The target is a HIT domain-containing protein from the Alteromonadaceae, possibly one domain of a longer chain. Its sequence is: MSFCLDQRLQNDTIFLTDFSLCRLLLMNDKQYPWLILVPRVANLTEMHQLDLHQVTLYNQESMAVSQFLVDCYAPETLNIAALGNIVRQLHVHHIARFTSDKAWPKPIWGLYESQPYSDREVSEIRQQCLANESIKQLLVAPK

The site is built from two helical stretches, one around V70 to Y73 and the other around E121 to Q128, together with loop residues such as A74 and F98. It mixes hydrophobic side chains with acidic and amide ones. All structures here are computed, and each outcome comes from comparing predicted interfaces, so nothing has been measured.

The binder is a nanobody, numbered sequentially along its chain, and it starts as: QVQLVESGGGLVQPGRSLRLSCAASGYSSGFGAMAWYRQAPGKQRELVASIDILGDTRYADSVKGRFTISRDNGKNTVYLQMNSLKPEDTAVYYCNVRGSKYWGQGTQVTVSS

Computed backbone of the complex, before any changes:
Amino acid sequence: MSFCLDQRLQNDTIFLTDFSLCRLLLMNDKQYPWLILVPRVANLTEMHQLDLHQVTLYNQESMAVSQFLVDCYAPETLNIAALGNIVRQLHVHHIARFTSDKAWPKPIWGLYESQPYSDREVSEIRQQCLANESIKQLLVAPK
Amino acid sequence: QVQLVESGGGLVQPGRSLRLSCAASGYSSGFGAMAWYRQAPGKQRELVASIDILGDTRYADSVKGRFTISRDNGKNTVYLQMNSLKPEDTAVYYCNVRGSKYWGQGTQVTVSS
């Protein structure tokens, strides 16, 4: 079976780019700088189901996304987690956190209604993402 | 080749104001986050204020309401307006861009009666 992005992820996020393994998504909630990596592997629900090559690609891509968040937001810390309770498709959150953010010091899930980005804000984030040195090194060639 | 030059520090009395500037050079691509850190003697460097790629600002609780970070988009310059200065604000202030591991010399701020 081919990879198909979960409908809830599709509805709640904005596509930024694809790496060799993962799709990079922006959660449409501007309250938090919040990126999601989804390995493009059919029927994947948990990290341990990745083979060694896939884990290597995932780690490279996750490190690049982490550096991108640091470059763009200068956060206090990052939160990185996979939560499969509602959306079973494996997706890994990468979230820049600040002592001033609404949820600090709690995890961000389930606290506040989302606040969507404007089209201009999305365009700026995508432009910065595609130009970021760590991200750029891992981009696949355009088709 | 990124260079960071902080300026505007000095010795001031409590309650007074200072404006710090940071000139960044050596950039070849779009701007990232810019931030001010400070380090008091014997303490770890701490984040004071940041401005992100969307222009959103964030502050440490200890300076909120007193300090304002801003950026000149036409120049690679970030500012820190420091009002109502307190003795506990005494530190060397550093700017940083894109979370760079490279630091300038900083600028000394001393708040003393």

In this design, the first current lead, the binder's A33 in CDR1 and I53 in CDR2 make backbone-to-backbone hydrogen bonds with the target's D71 and C72, respectively. CDR2 also lays D52 against the target's Y73, L54 against the second helix and R58 against the target's F98. From CDR3, R98 reaches the target's D71.

With G99F in CDR3, predicted affinity falls sharply. The glycine only grazes the target's V70, and the phenylalanine variant has no reliably placed complex. A ring beside a valine sounds attractive, but there may be too little room for one, or the loop may not accommodate it.

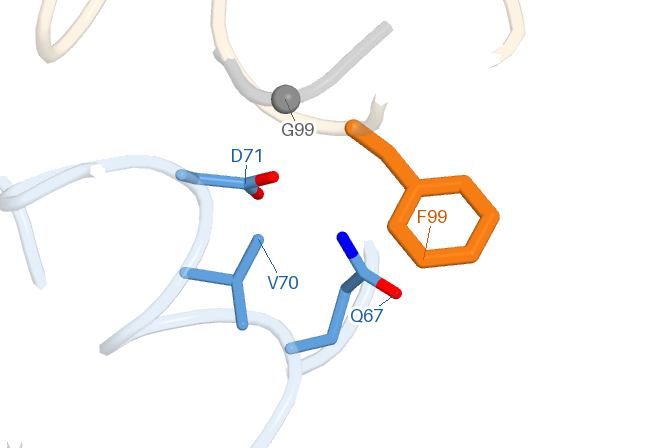
G99F near the target's Q67, V70 and D71, with the old side chain in gray, the new one in orange and target residues in blue. Here and below, any dashes link polar atoms that lie close in one sampled model; the text goes by what most predictions agree on, which may be fewer bonds.

The CDR1 pair G30L+A33I is predicted to bind far worse, and its docking is uncertain. G30 has no lasting contact, whereas A33 lies against the target's C72, Y73 and A74 while hydrogen bonding to D71. A branched isoleucine could crowd that close approach, though the two replacements cannot be judged separately.

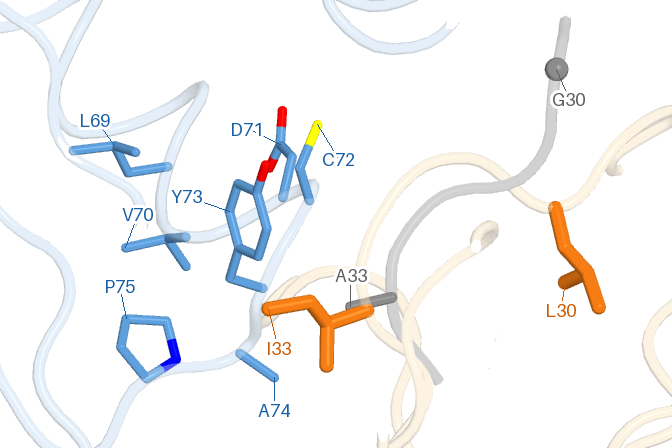
G30L+A33I laid onto the earlier pose, beside the target's L69 to P75.

G30T alone leaves predicted binding about where it was. Where glycine made no consistent contact, threonine brushes the target's Q128 and A131. A small polar side chain seems to be tolerated here without reaching far enough to contribute.

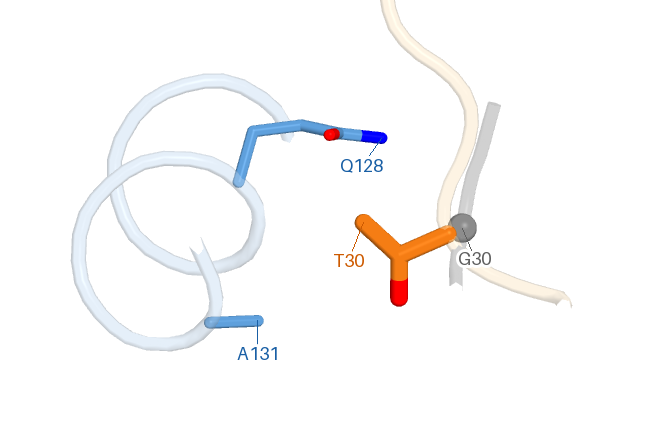
G30T with the target's Q128 and A131.

S29G+G99N ranks lower than the current lead. In CDR1, the previously unengaged position 29 now skims the target's Q128 and A131, and N99 rests on V70 and A74, where glycine only grazed V70. The added contacts do not explain the loss, and neither replacement can be singled out.

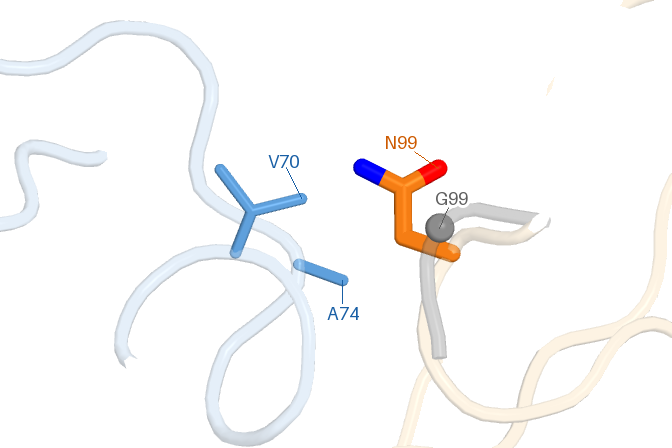
G99N with the target's V70 and A74.

In CDR2, I53N+L54F is expected to hurt badly, and no dependable pose emerges. In the current lead, I53 nestles against the target's C72, I125 and Q128, and L54 covers E121, E124 and I125. Putting an amide into that partly hydrophobic patch while enlarging its neighbor plausibly spoils the fit.

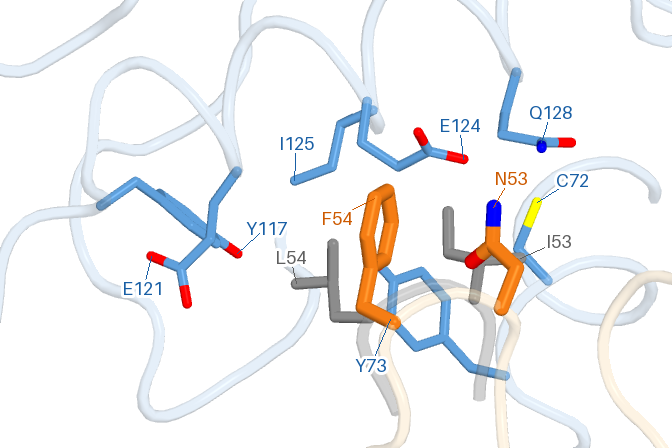
I53N+L54F laid onto the earlier pose, among the target's C72, Y73, Y117, E121, E124, I125 and Q128.

Predicted binding is much weaker with G30Y. The glycine has no contact to lose, yet the tyrosine variant cannot be placed with confidence. Since threonine was tolerated, the position does not strictly need glycine, and the difficulty may lie in fitting a broad, rigid ring.

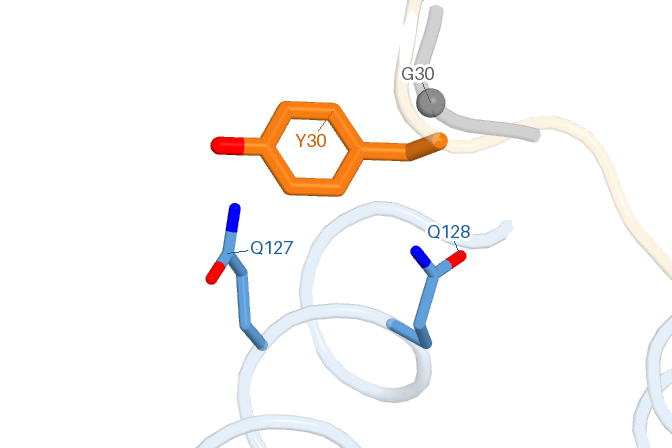
G30Y laid onto the earlier pose, near the target's Q127 and Q128.

S50G+R58Y, both in CDR2, ranks far lower and also lacks a trustworthy pose. S50 lightly touches the target's Y73, A74 and F98, and R58 lies against that same phenylalanine. The pair removes a small supporting side chain and exchanges a flexible cation for a ring, and either could be responsible.

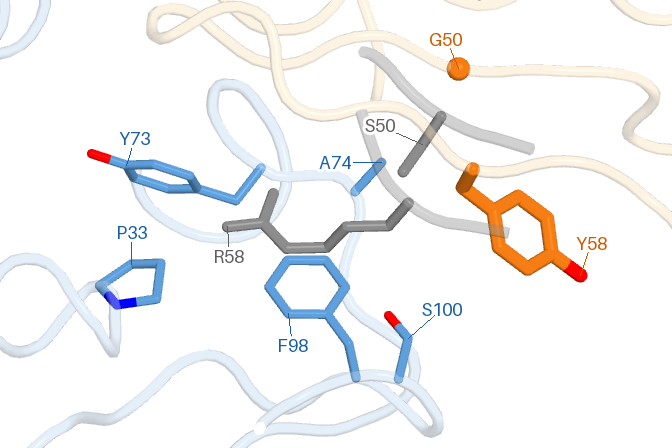
S50G+R58Y with the target's P33, Y73, A74, F98 and S100.

R58F by itself is predicted to bind far worse, with the binder's placement again unresolved. Arginine can lay its long chain and flat, charged tip against an aromatic residue such as the target's F98. Both variants with a ring at 58 fare poorly, which suggests that arginine's reach or charge matters more than matching one aromatic with another.

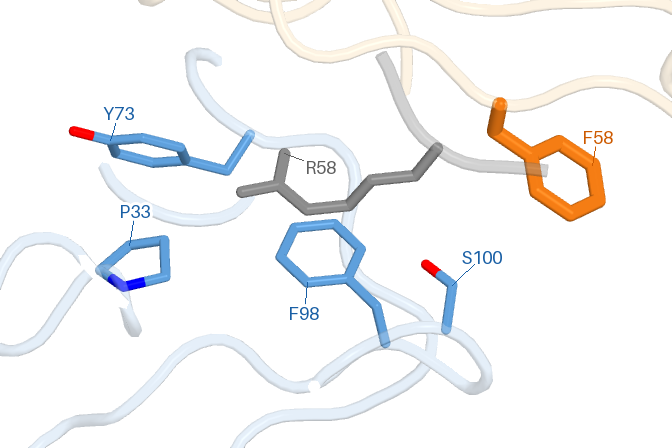
R58F with the target's P33, Y73, F98 and S100.

Predicted affinity drops steeply with R98L in CDR3. The arginine rests against the target's D71, though without a salt bridge, and the leucine variant yields no convincing complex. A short, branched, wholly nonpolar side chain may suit this spot poorly, but the contacts do not establish why.

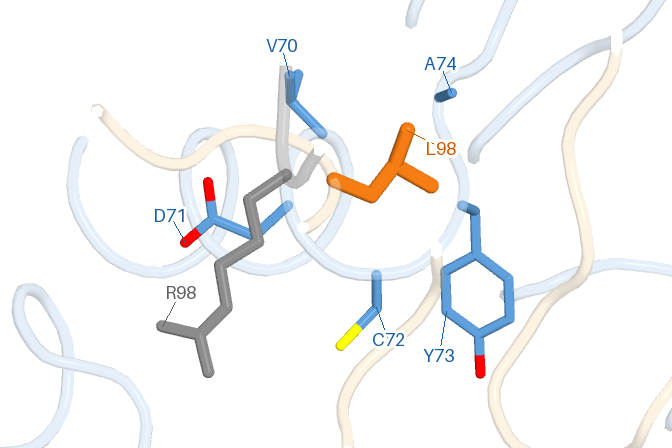
R98L beside the target's V70 to A74.

G32T+R98K also ranks far below the current lead, with no settled pose. Both original residues meet the target's D71, G32 only faintly. Lysine retains the positive charge, so charge alone does not preserve the interface in this pair. Threonine might also crowd CDR1 right beside the backbone hydrogen bond of A33.

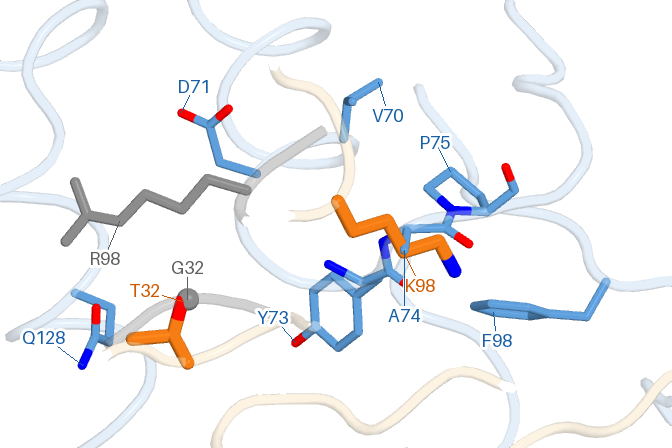
G32T+R98K laid onto the earlier pose, with the target's V70, D71, Y73, A74, P75, F98 and Q128.

On its own, L54F is predicted to bind worse. The ring keeps leucine's contacts with the target's E124 and I125, gives up E121 and picks up Y73 and Q128, so leucine's shape appears to suit the helix better. The loss is milder than with I53N+L54F, implying that I53N added damage of its own in that pair.

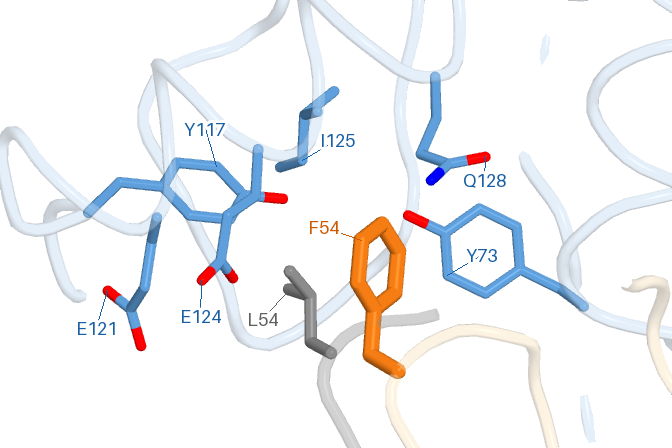
L54F with the target's Y73, Y117, E121, E124, I125 and Q128.

D56T+G99N is predicted to bind better and becomes the current lead. Position 56 in CDR2 has no lasting target contact before or after, while N99 settles against the target's V70, which glycine merely grazed. That packing may help, as may removing a negative charge near an acidic site. G99N also appeared in a lower-ranked pair, however, so it cannot simply take the credit.

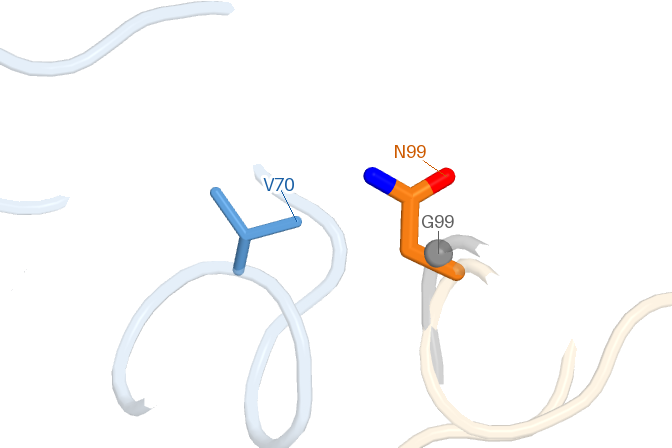
G99N against the target's V70.

On that background, predicted affinity rises with G30R+T57G, and both replacements are carried forward. Position 30 goes from no steady contact to a salt bridge with the target's E124, a hydrogen bond to Q127 and packing along Q127 and Q128. Position 57 in CDR2 stays out of contact. The pose shifts as well: the binder's F31 gains a backbone hydrogen bond to Q128 and R98 meets A74, while A33 loses its packing on C72 and Y73.

Arginine is long, flexible and able to pair with acids and amides, which could explain why it fits where tyrosine did not. It is the more visible contributor, but T57G may play a part in the shift.

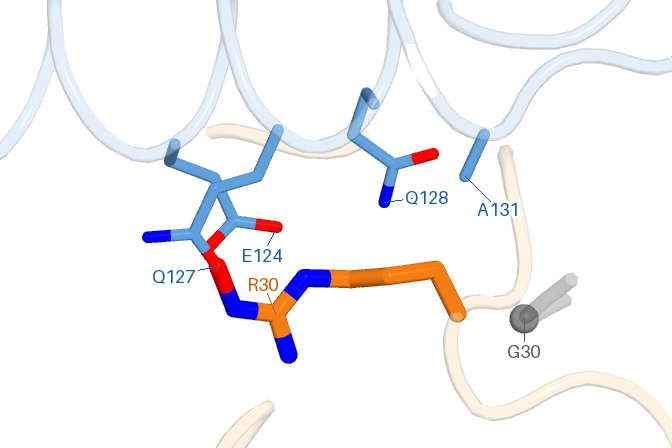
G30R with the target's E124, Q127, Q128 and A131.

R98Y ranks higher still and joins the current lead. Tyrosine lies against the target's A74, as arginine did in the shifted pose, and the binder's A33 regains its packing on C72. A flat ring with a polar tip may sit better on this small hydrophobic surface, and a positive charge is evidently dispensable here. Leucine was tried before the shift, so its poor showing is not a direct comparison.

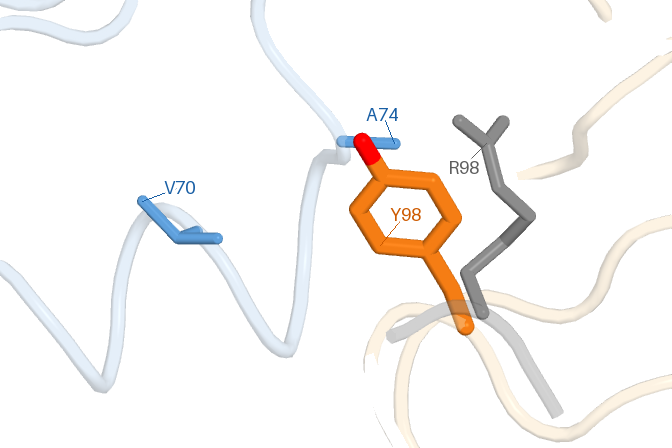
R98Y with the target's V70 and A74.

S29G+K101D makes no appreciable difference to predicted binding, and the current lead stands. Neither position 29 in CDR1 nor 101 in CDR3 engages the target before or after, which probably explains why even a charge reversal passes unnoticed. It also cautions against blaming S29G alone for the earlier loss with G99N.

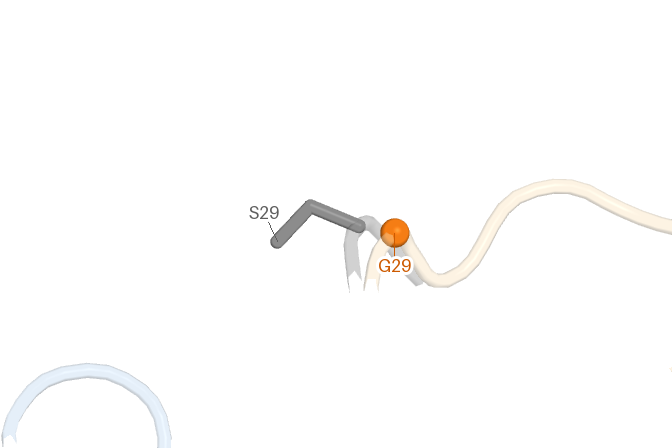
S29G, with no target residue close enough to be drawn.

G55S+K101D likewise ranks about level with the current lead and is not kept. Position 55 in CDR2 makes no consistent contact as glycine or serine, and 101 again makes none, so the pair appears to leave the binding surface much as it was.

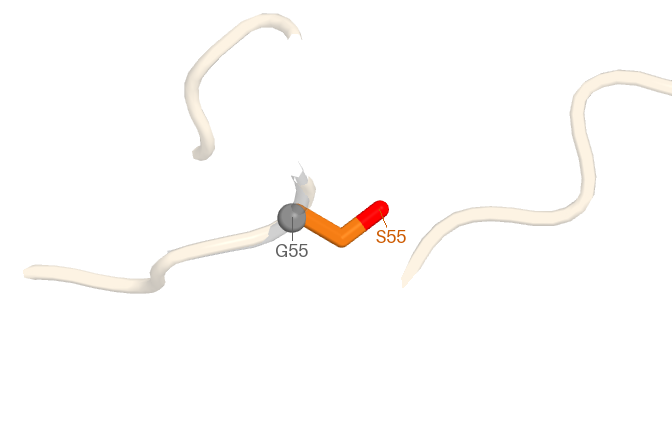
G55S, with no target residue near enough to be shown.

The best design overall is therefore G30R+D56T+T57G+R98Y+G99N. It is predicted to bind far better than the start, with a confidently modelled interface, and its sequence is: QVQLVESGGGLVQPGRSLRLSCAASGYSSRFGAMAWYRQAPGKQRELVASIDILGTGRYADSVKGRFTISRDNGKNTVYLQMNSLKPEDTAVYYCNVYNSKYWGQGTQVTVSS

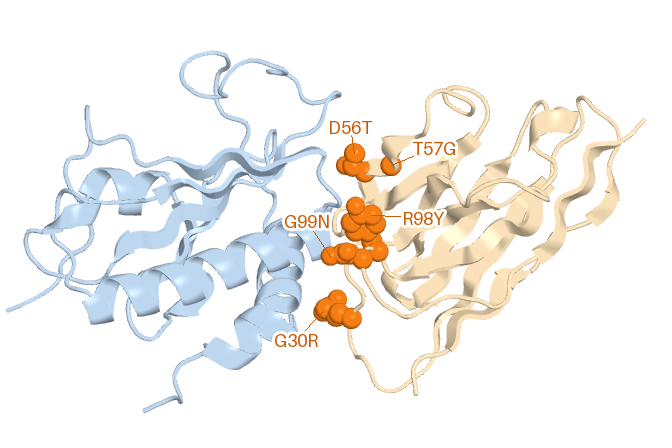
The whole final complex, with the target in pale blue, the binder in pale orange and side chains that differ from the start as orange spheres.

For this target, the predictions favor a binder that keeps the backbone hydrogen bonds from A33 and I53 to the target's D71 and C72, with a small side chain at 33. They favor aliphatic residues at 53 and 54 against the target's I125 and its neighbors, with D52 retained on Y73 and arginine at 58 on the target's F98. At the polar end of the second helix, the preferred design has arginine at 30 reaching E124 and Q127, and the backbone of F31 bonded to Q128. In CDR3, it places tyrosine at 98 on the target's A74 and a modest side chain, asparagine, at 99 on V70. T56 and G57 arrived with improvements but have no clear contact role.

The predictions argue against the aromatic replacements tried at 30, 54, 58 and 99, against asparagine at 53 and, in the starting pose, against leucine at 98. Enlarging 32 or 33 looks risky too, although each was tried only alongside another replacement. Positions 29, 55 and 101 offer little in the improved pose.